Editing a minibinder against an Aquimarina STAS/SEC14 protein

The target is a STAS/SEC14 domain-containing protein from Aquimarina.

Target sequence: MIATYDLDFCHIQIYNDYLVVTMNEGITVVPEHQNIMPGLVEQHFKNKPFVYISNRIHSYSVNPTTHLKSSKIENLIGIAVVSDNTLQKNQTKIEKAFFSKAFEYFTTMEEALQWKDSMIKNHSH

Starting minibinder: SRRRRRKRARFERIVRLVLLYVNIQQYGNPGPVPDDQFERFLEYAEEHGIDWENFEEDEEDIREIIRAAEEFLRSQQ

Structure prediction before any mutation:
Amino acid sequence: MIATYDLDFCHIQIYNDYLVVTMNEGITVVPEHQNIMPGLVEQHFKNKPFVYISNRIHSYSVNPTTHLKSSKIENLIGIAVVSDNTLQKNQTKIEKAFFSKAFEYFTTMEEALQWKDSMIKNHSH
Amino acid sequence: SRRRRRKRARFERIVRLVLLYVNIQQYGNPGPVPDDQFERFLEYAEEHGIDWENFEEDEEDIREIIRAAEEFLRSQQ
Repeated sequence: MIATYDLDFCHIQIYNDYLVVTMNEGITVVPEHQNIMPGLVEQHFKNKPFVYISNRIHSYSVNPTTHLKSSKIENLIGIAVVSDNTLQKNQTKIEKAFFSKAFEYFTTMEEALQWKDSMIKNHSH
Repeated sequence: SRRRRRKRARFERIVRLVLLYVNIQQYGNPGPVPDDQFERFLEYAEEHGIDWENFEEDEEDIREIIRAAEEFLRSQQ
């Protein structure tokens, strides 16, 4: 783990080729929450591929326009969602439709990390 | 034309996904949107200024459909 951030609405853990974001309980995720991303990308992922892992340990909702904005981050190559909640599984099917790159749902962090490893390995230049 | 029919079909798919999203968000109900509810919402959206021929699937267009779906579902209560 390279860095951590505690914000009013989430906790962020930074790694070499991925980050893990955990939203606080009761948050509805909106595109404005993505305003933090340009700074994080510039500081930690400049000119290299990375994966965003959404660790959904609390019940919350994601406005699908959030992922239209996320799609514009050039070196973000995929989003993984980690949750064992059926509502989150159904929500992610909708979210996937609005994200232009790889988007997958997992019930465990271990599966998400394995997927991240394959995404980084298969990303070629 | 085939291009115009594909554009309309894409618009209708997005509208259905937005209506499902609002149903889940407001009511916690992941069930499929009934076809009659979808058809009524589609008419509602178009009557309230959502223009499928100029629909670009950008953030502004999707937010407008979300707002319309929220109003529509509230009116069904």

All structures and outcomes here come from comparing computer predictions, not from measurements.

Round 1. Binder Tyr44 to Glu and Ile62 to Val together send computed binding up, making this the current lead. The starting design has no reliable placement on the target, but now Val62, on the binder's third helix, nestles against target Thr65, Leu68 and Phe98. Glu44, on the second helix, makes no lasting contact. The smaller valine may fit that patch better, though neither edit is tested alone.

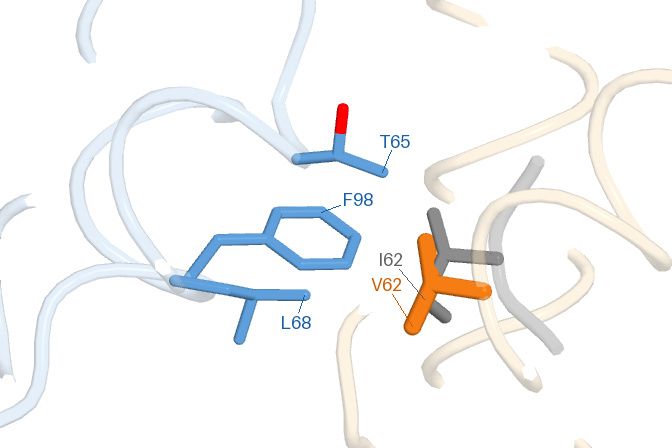
Binder Ile62 to Val, with the old side chain in gray, the new one in orange, and target Thr65, Leu68 and Phe98 in blue. These views use one predicted model apiece and draw its polar contacts as dashes; the text goes by what most predictions agree on, which may be fewer bonds.

Round 2. With Leu17 to Ala, Tyr21 to Trp and Val62 to Ile, the binder ranks worse than the current lead and loses its settled position. In the lead's first helix, Leu17 rests on target Ile94 and Phe98, and Tyr21 on target Val62, Asn63, Pro64 and Ile94. All three edits resize a packed side chain, so any could be responsible.

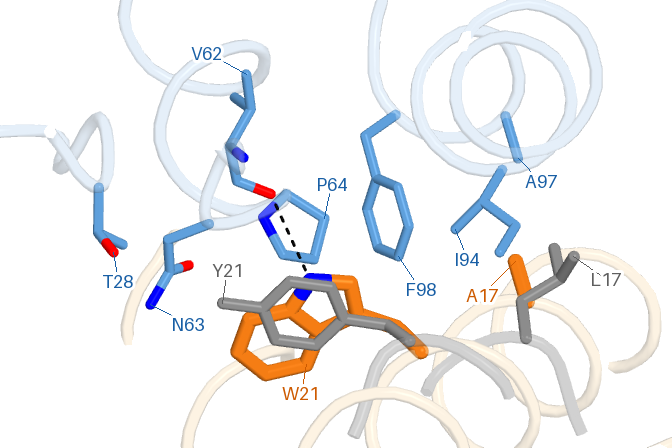
Binder Tyr21 to Trp and Leu17 to Ala, with target residues including Val62, Asn63, Pro64, Ile94 and Phe98.

Round 3. Ile14 to Trp with Glu59 to Gln is predicted to be very damaging. Binder Ile14 lies against target Phe98, while binder Glu59 only grazes target Pro31, Thr65, Leu68 and Lys69. Tryptophan may be too bulky beside the phenylalanine ring, but the variant's placement is too uncertain to tell.

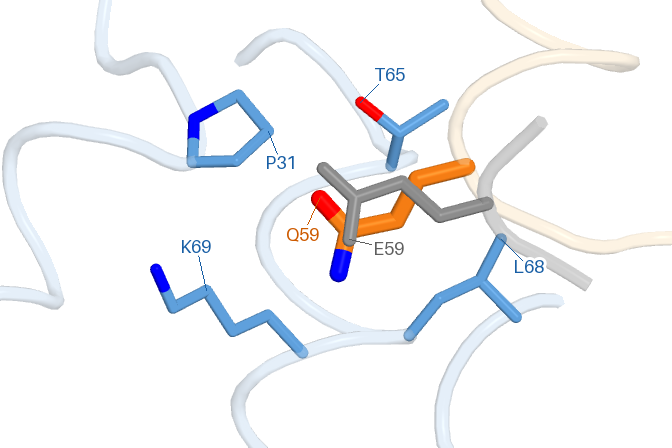
Binder Glu59 to Gln, with target Pro31, Thr65, Leu68 and Lys69.

Round 4. Binder Leu17 to Ala, on its own, scores below the current lead. Alanine removes most of the hydrocarbon that meets target Ile94 and Phe98, and the binder no longer docks convincingly. Leucine probably helps anchor it by covering this hydrophobic pair.

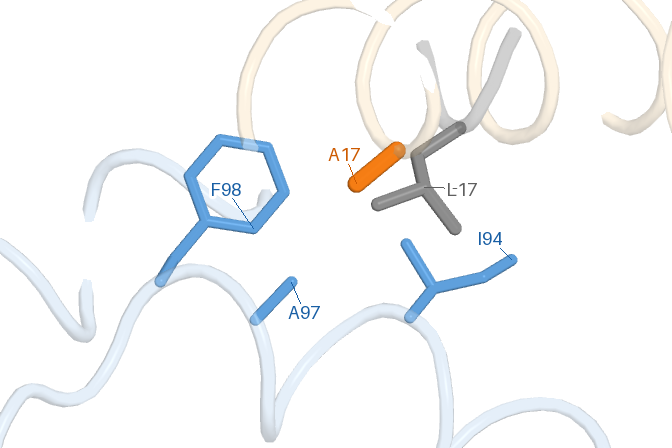
Binder Leu17 to Ala, with target Ile94, Ala97 and Phe98.

Round 5. The binder takes Val18 to Tyr, Tyr21 to His and Glu57 to Asp, and computed binding drops steeply. In the lead, Val18 just brushes target Phe98, as loop residue Glu57 does target Leu68. The variant has no clear placement. Histidine may cover the surface around target Pro64 less well than tyrosine, or the new ring at binder position 18 may crowd the interface.

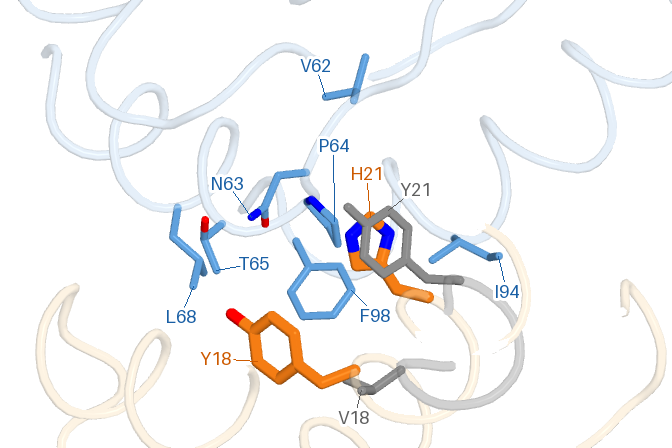
Binder Tyr21 to His and Val18 to Tyr, with target residues including Val62, Asn63, Pro64, Ile94 and Phe98.

Round 6. Pairing Leu17 to Phe with Glu57 to Gln gives a binder that ranks far worse. Its position on the target becomes uncertain. Phenylalanine is still hydrophobic, but its rigid ring may fit target Ile94 and Phe98 less well than leucine does. The loop edit could also contribute.

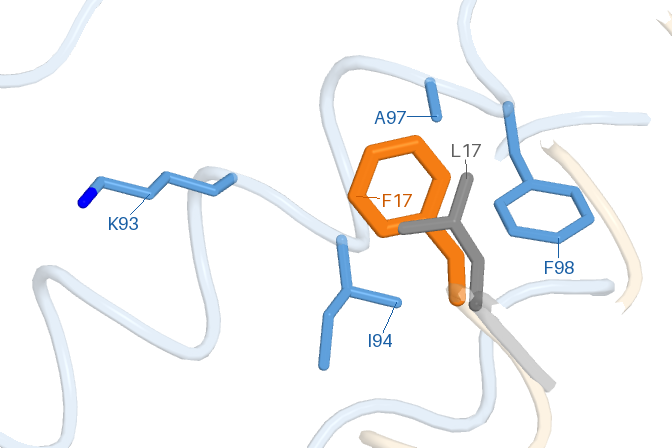
Binder Leu17 to Phe, with target Lys93, Ile94, Ala97 and Phe98.

Round 7. Binder Glu57 to His plus Glu59 to Asp scores far below the current lead. Both glutamates only skim the target around Leu68, yet replacing them leaves no dependable binding arrangement. Such light contacts do not explain so large a loss.

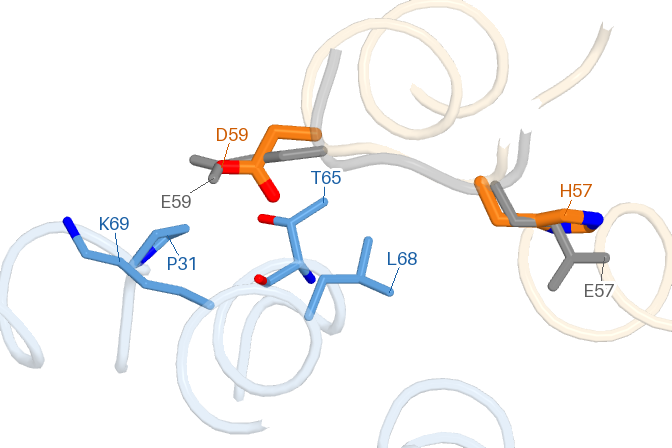
Binder Glu59 to Asp and Glu57 to His, with target Pro31, Thr65, Leu68 and Lys69.

Round 8. Binder Glu59 to Val is predicted to be advantageous and joins the current lead. Where glutamate made glancing contact, valine sits snugly on target Thr65 and Leu68, suggesting that their methyl groups prefer a compact nonpolar neighbor to a charge. One turn along the third helix, binder Arg63 gains packing against target Pro31 and a salt bridge to target Glu32.

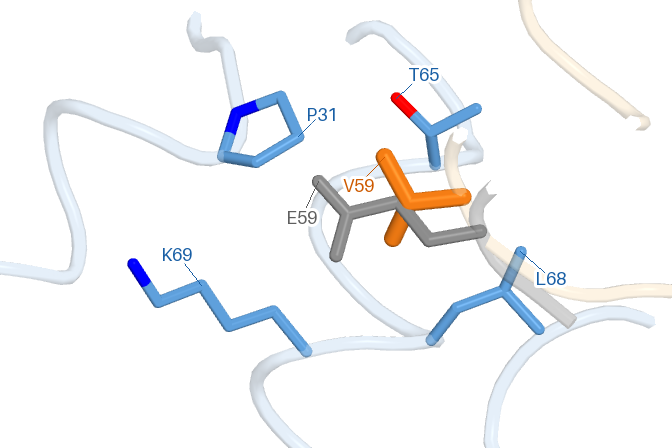
Binder Glu59 to Val, with target Pro31, Thr65, Leu68 and Lys69.

Round 9. After binder Val59 to Thr and Ile66 to Leu, computed binding goes down sharply, and the docking is no longer trustworthy. Threonine keeps valine's shape but brings a hydroxyl toward target Thr65 and Leu68, where it may be costly to bury. Ile66 touches target Asn63 and Thr65 only lightly, though its replacement may matter too.

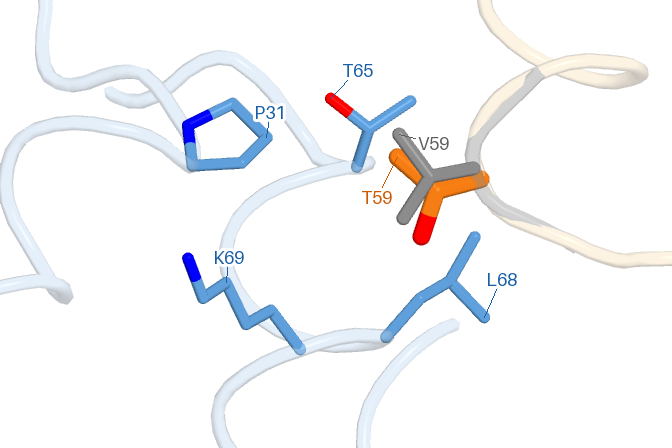
Binder Val59 to Thr, laid onto the earlier design's pose, with target Pro31, Thr65, Leu68 and Lys69.

Round 10. A binder carrying Leu20 to Val and Arg63 to Leu ranks far worse and cannot be placed reliably. Valine has less reach than Leu20, which leans on target Ile94, and leucine cannot reproduce the arginine's salt bridge to target Glu32. Either change could underlie the fall.

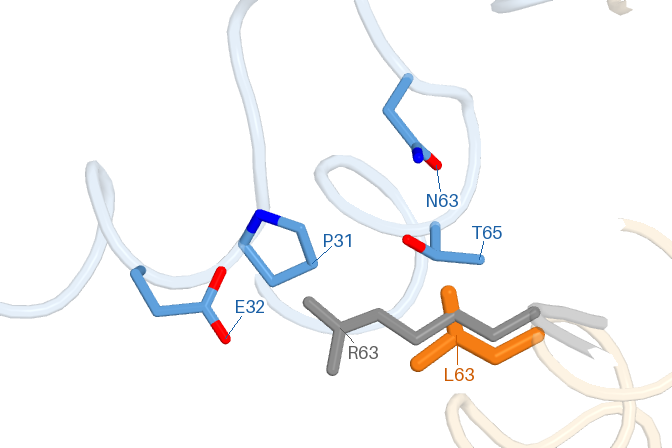
Binder Arg63 to Leu, with target Pro31, Glu32, Asn63 and Thr65.

Round 11. Binder Leu17 to Ala, now in the lead that carries Val59, lowers computed binding. This time the complex holds together, with alanine reaching target Phe98 but not Ile94. Binder Val18 also settles against Phe98, but binder Tyr21 loses target Asn63 and Ile94, and binder Gln25 loses its hydrogen bond to target Ser61. Leucine's bulk seems to help seat the whole first helix.

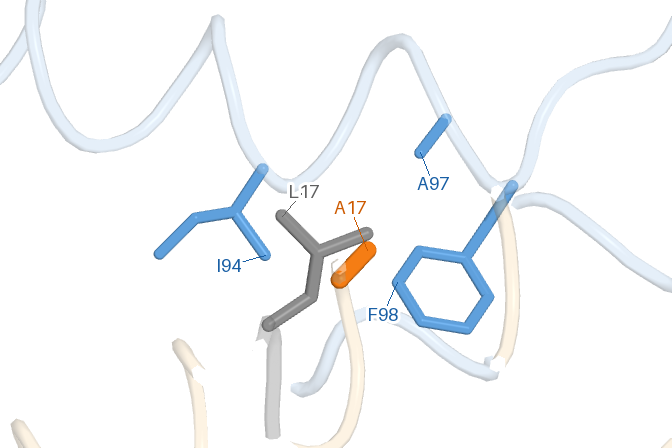
Binder Leu17 to Ala, beside target Ile94, Ala97 and Phe98.

Round 12. Binder Pro30 to Thr and Arg67 to Asp score above the current lead, and both are kept. The loop proline grazed target Asn90, and threonine grazes target Leu87 as well. Binder position 67 has no stable contact before or after, while binder Arg63 loses its packing against target Pro31. These contacts leave the gain unexplained.

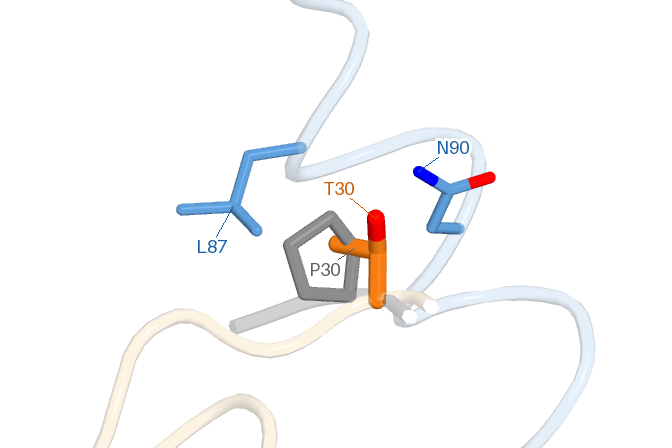
Binder Pro30 to Thr, with target Leu87 and Asn90.

Round 13. Together, binder Gln25 to Gly and Ile66 to Val are predicted to be severely damaging. In the current lead, Gln25 hydrogen-bonds to target Ser61 and Ile66 rests against target Pro64, whereas the variant finds no definite position. Glycine removes the bonding side chain and may loosen the helix, and valine may fall short of the proline.

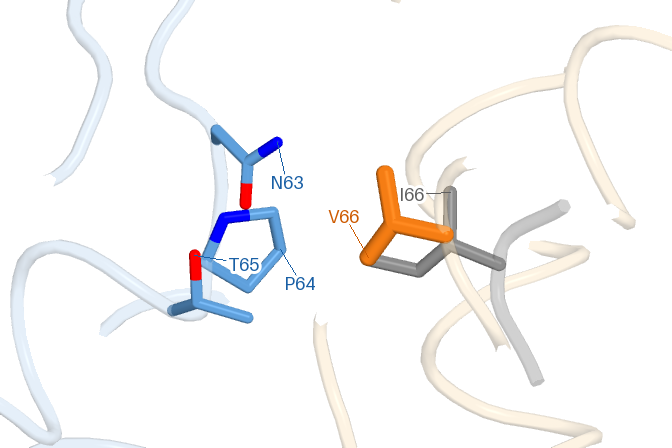
Binder Ile66 to Val, with target Asn63, Pro64 and Thr65.

Round 14. Leu17 to Phe and Leu20 to Ile put the binder far below the current lead, with its placement in doubt. In the lead, these leucines meet target Phe98 and Ile94 respectively. Both edits preserve hydrophobicity, so shape probably matters here. As in round 6, however, the phenylalanine's effect is not isolated.

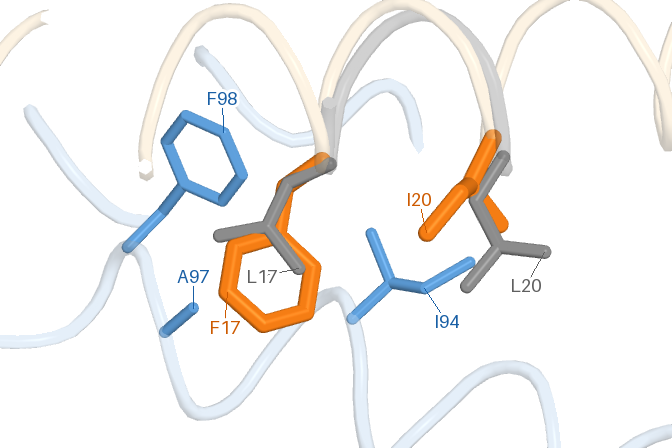
Binder Leu17 to Phe and Leu20 to Ile, with target Ile94, Ala97 and Phe98.

Round 15. Binder Arg63 to Gln raises computed binding and is carried forward. The salt bridge to target Glu32 gives way to a hydrogen bond with target Asn63. Exposed salt bridges often contribute little because water competes for both charges, so a shorter, neutral amide may be the better partner here.

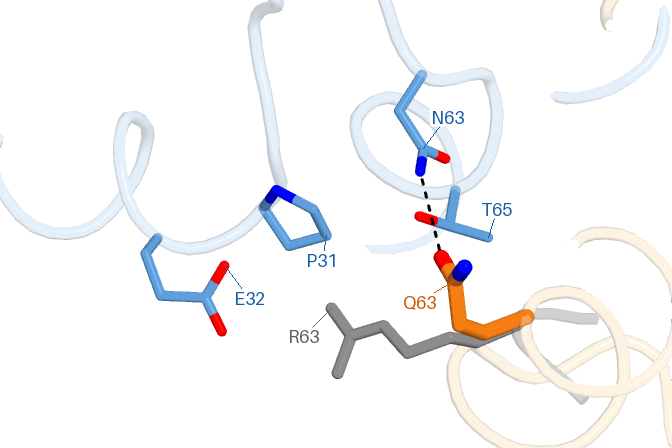
Binder Arg63 to Gln, with target Pro31, Glu32, Asn63 and Thr65.

Round 16. With Glu12 to Arg, Arg13 to Lys and Ala45 to Leu, the binder ranks better and becomes the current lead. None of the old residues contacts the target consistently, and of the new ones only Lys13 does, faintly, at target Ala97. The benefit may lie within the binder's own fold, as the contacts do not account for it.

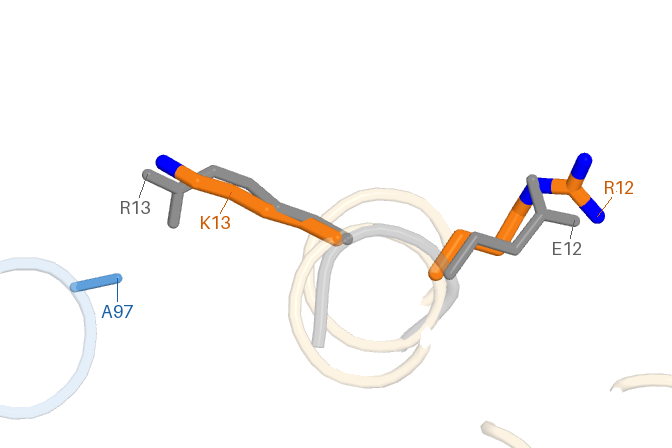
Binder Arg13 to Lys and Glu12 to Arg, with target Ala97.

Round 17. Binder Arg10 to Trp, Val59 to Met and Ile66 to Leu send computed binding far down. Tryptophan loses the arginine's hydrogen bond to the backbone of target Ala97. Methionine trades target Thr65 for Pro31, Leu68 and Lys69, and leucine only skims target Pro64 and its neighbors. Binder Tyr21 and Gln25 gain hydrogen bonds to the target's Val62 backbone and Ser61 respectively, but binder Leu17 slips off target Phe98, and Tyr21 off target Asn63. The new contacts apparently cannot repay the losses.

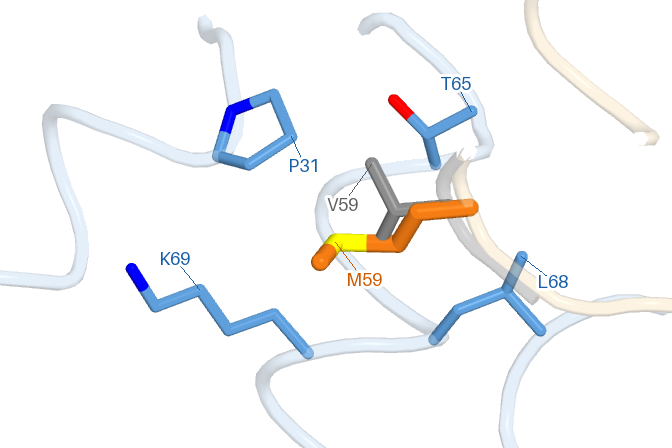
Binder Val59 to Met, with target Pro31, Thr65, Leu68 and Lys69.

Round 18. Binder Ile24 to Leu is predicted to be tolerated, ranking about level with the current lead, which stays as it is. The side chain keeps target Gln91 and exchanges target Leu87 for Asn90, while binder Gln25 picks up a hydrogen bond to target Ser61. This spot seems to accept either shape.

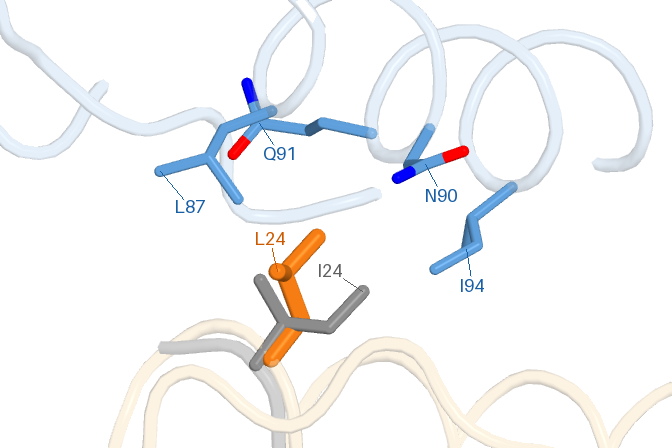
Binder Ile24 to Leu, with target Leu87, Asn90, Gln91 and Ile94.

The best design is the lead from round 16, which ranks far better than the start and has a confidently predicted interface. It carries Glu12 to Arg, Arg13 to Lys, Pro30 to Thr, Tyr44 to Glu, Ala45 to Leu, Glu59 to Val, Ile62 to Val, Arg63 to Gln and Arg67 to Asp.

Final sequence: SRRRRRKRARFRKIVRLVLLYVNIQQYGNTGPVPDDQFERFLEELEEHGIDWENFEEDVEDVQEIIDAAEEFLRSQQ

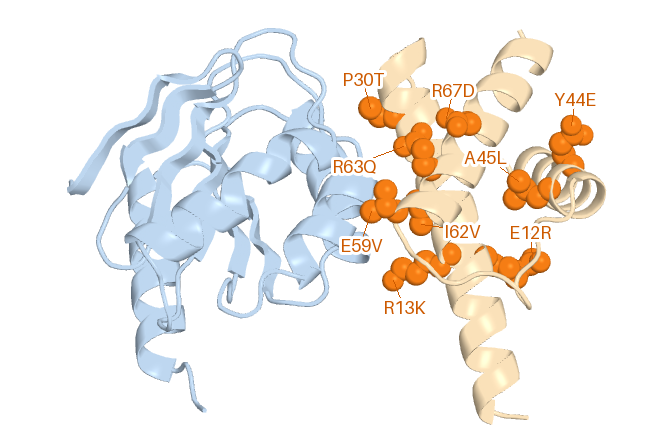
The final complex, with the target in pale blue, the binder in pale orange, and side chains that differ from the start as orange spheres.

Against this target, the predictions favor closely fitted hydrophobic side chains on two binder helices. On the first, Ile14, Leu17 and Leu20 cover target Ile94 and Phe98, and Tyr21 spans target Val62, Asn63, Pro64 and Ile94. Binder position 24 takes isoleucine or leucine beside target Gln91. On the third helix, compact valines at 59 and 62 meet the patch formed by target Thr65, Leu68 and Phe98, and Ile66 covers target Pro64. The favored polar partners are binder Arg10 for the backbone of target Ala97 and binder Gln63 for target Asn63.

The predictions argue most directly against alanine at binder position 17, glutamate in place of valine at 59, and arginine in place of glutamine at 63. Designs also rank lower with new aromatic rings at binder positions 10, 14, 17 or 18, or with replacements for Leu20, Tyr21, Val59 or Ile66, although those warnings rest on combined edits.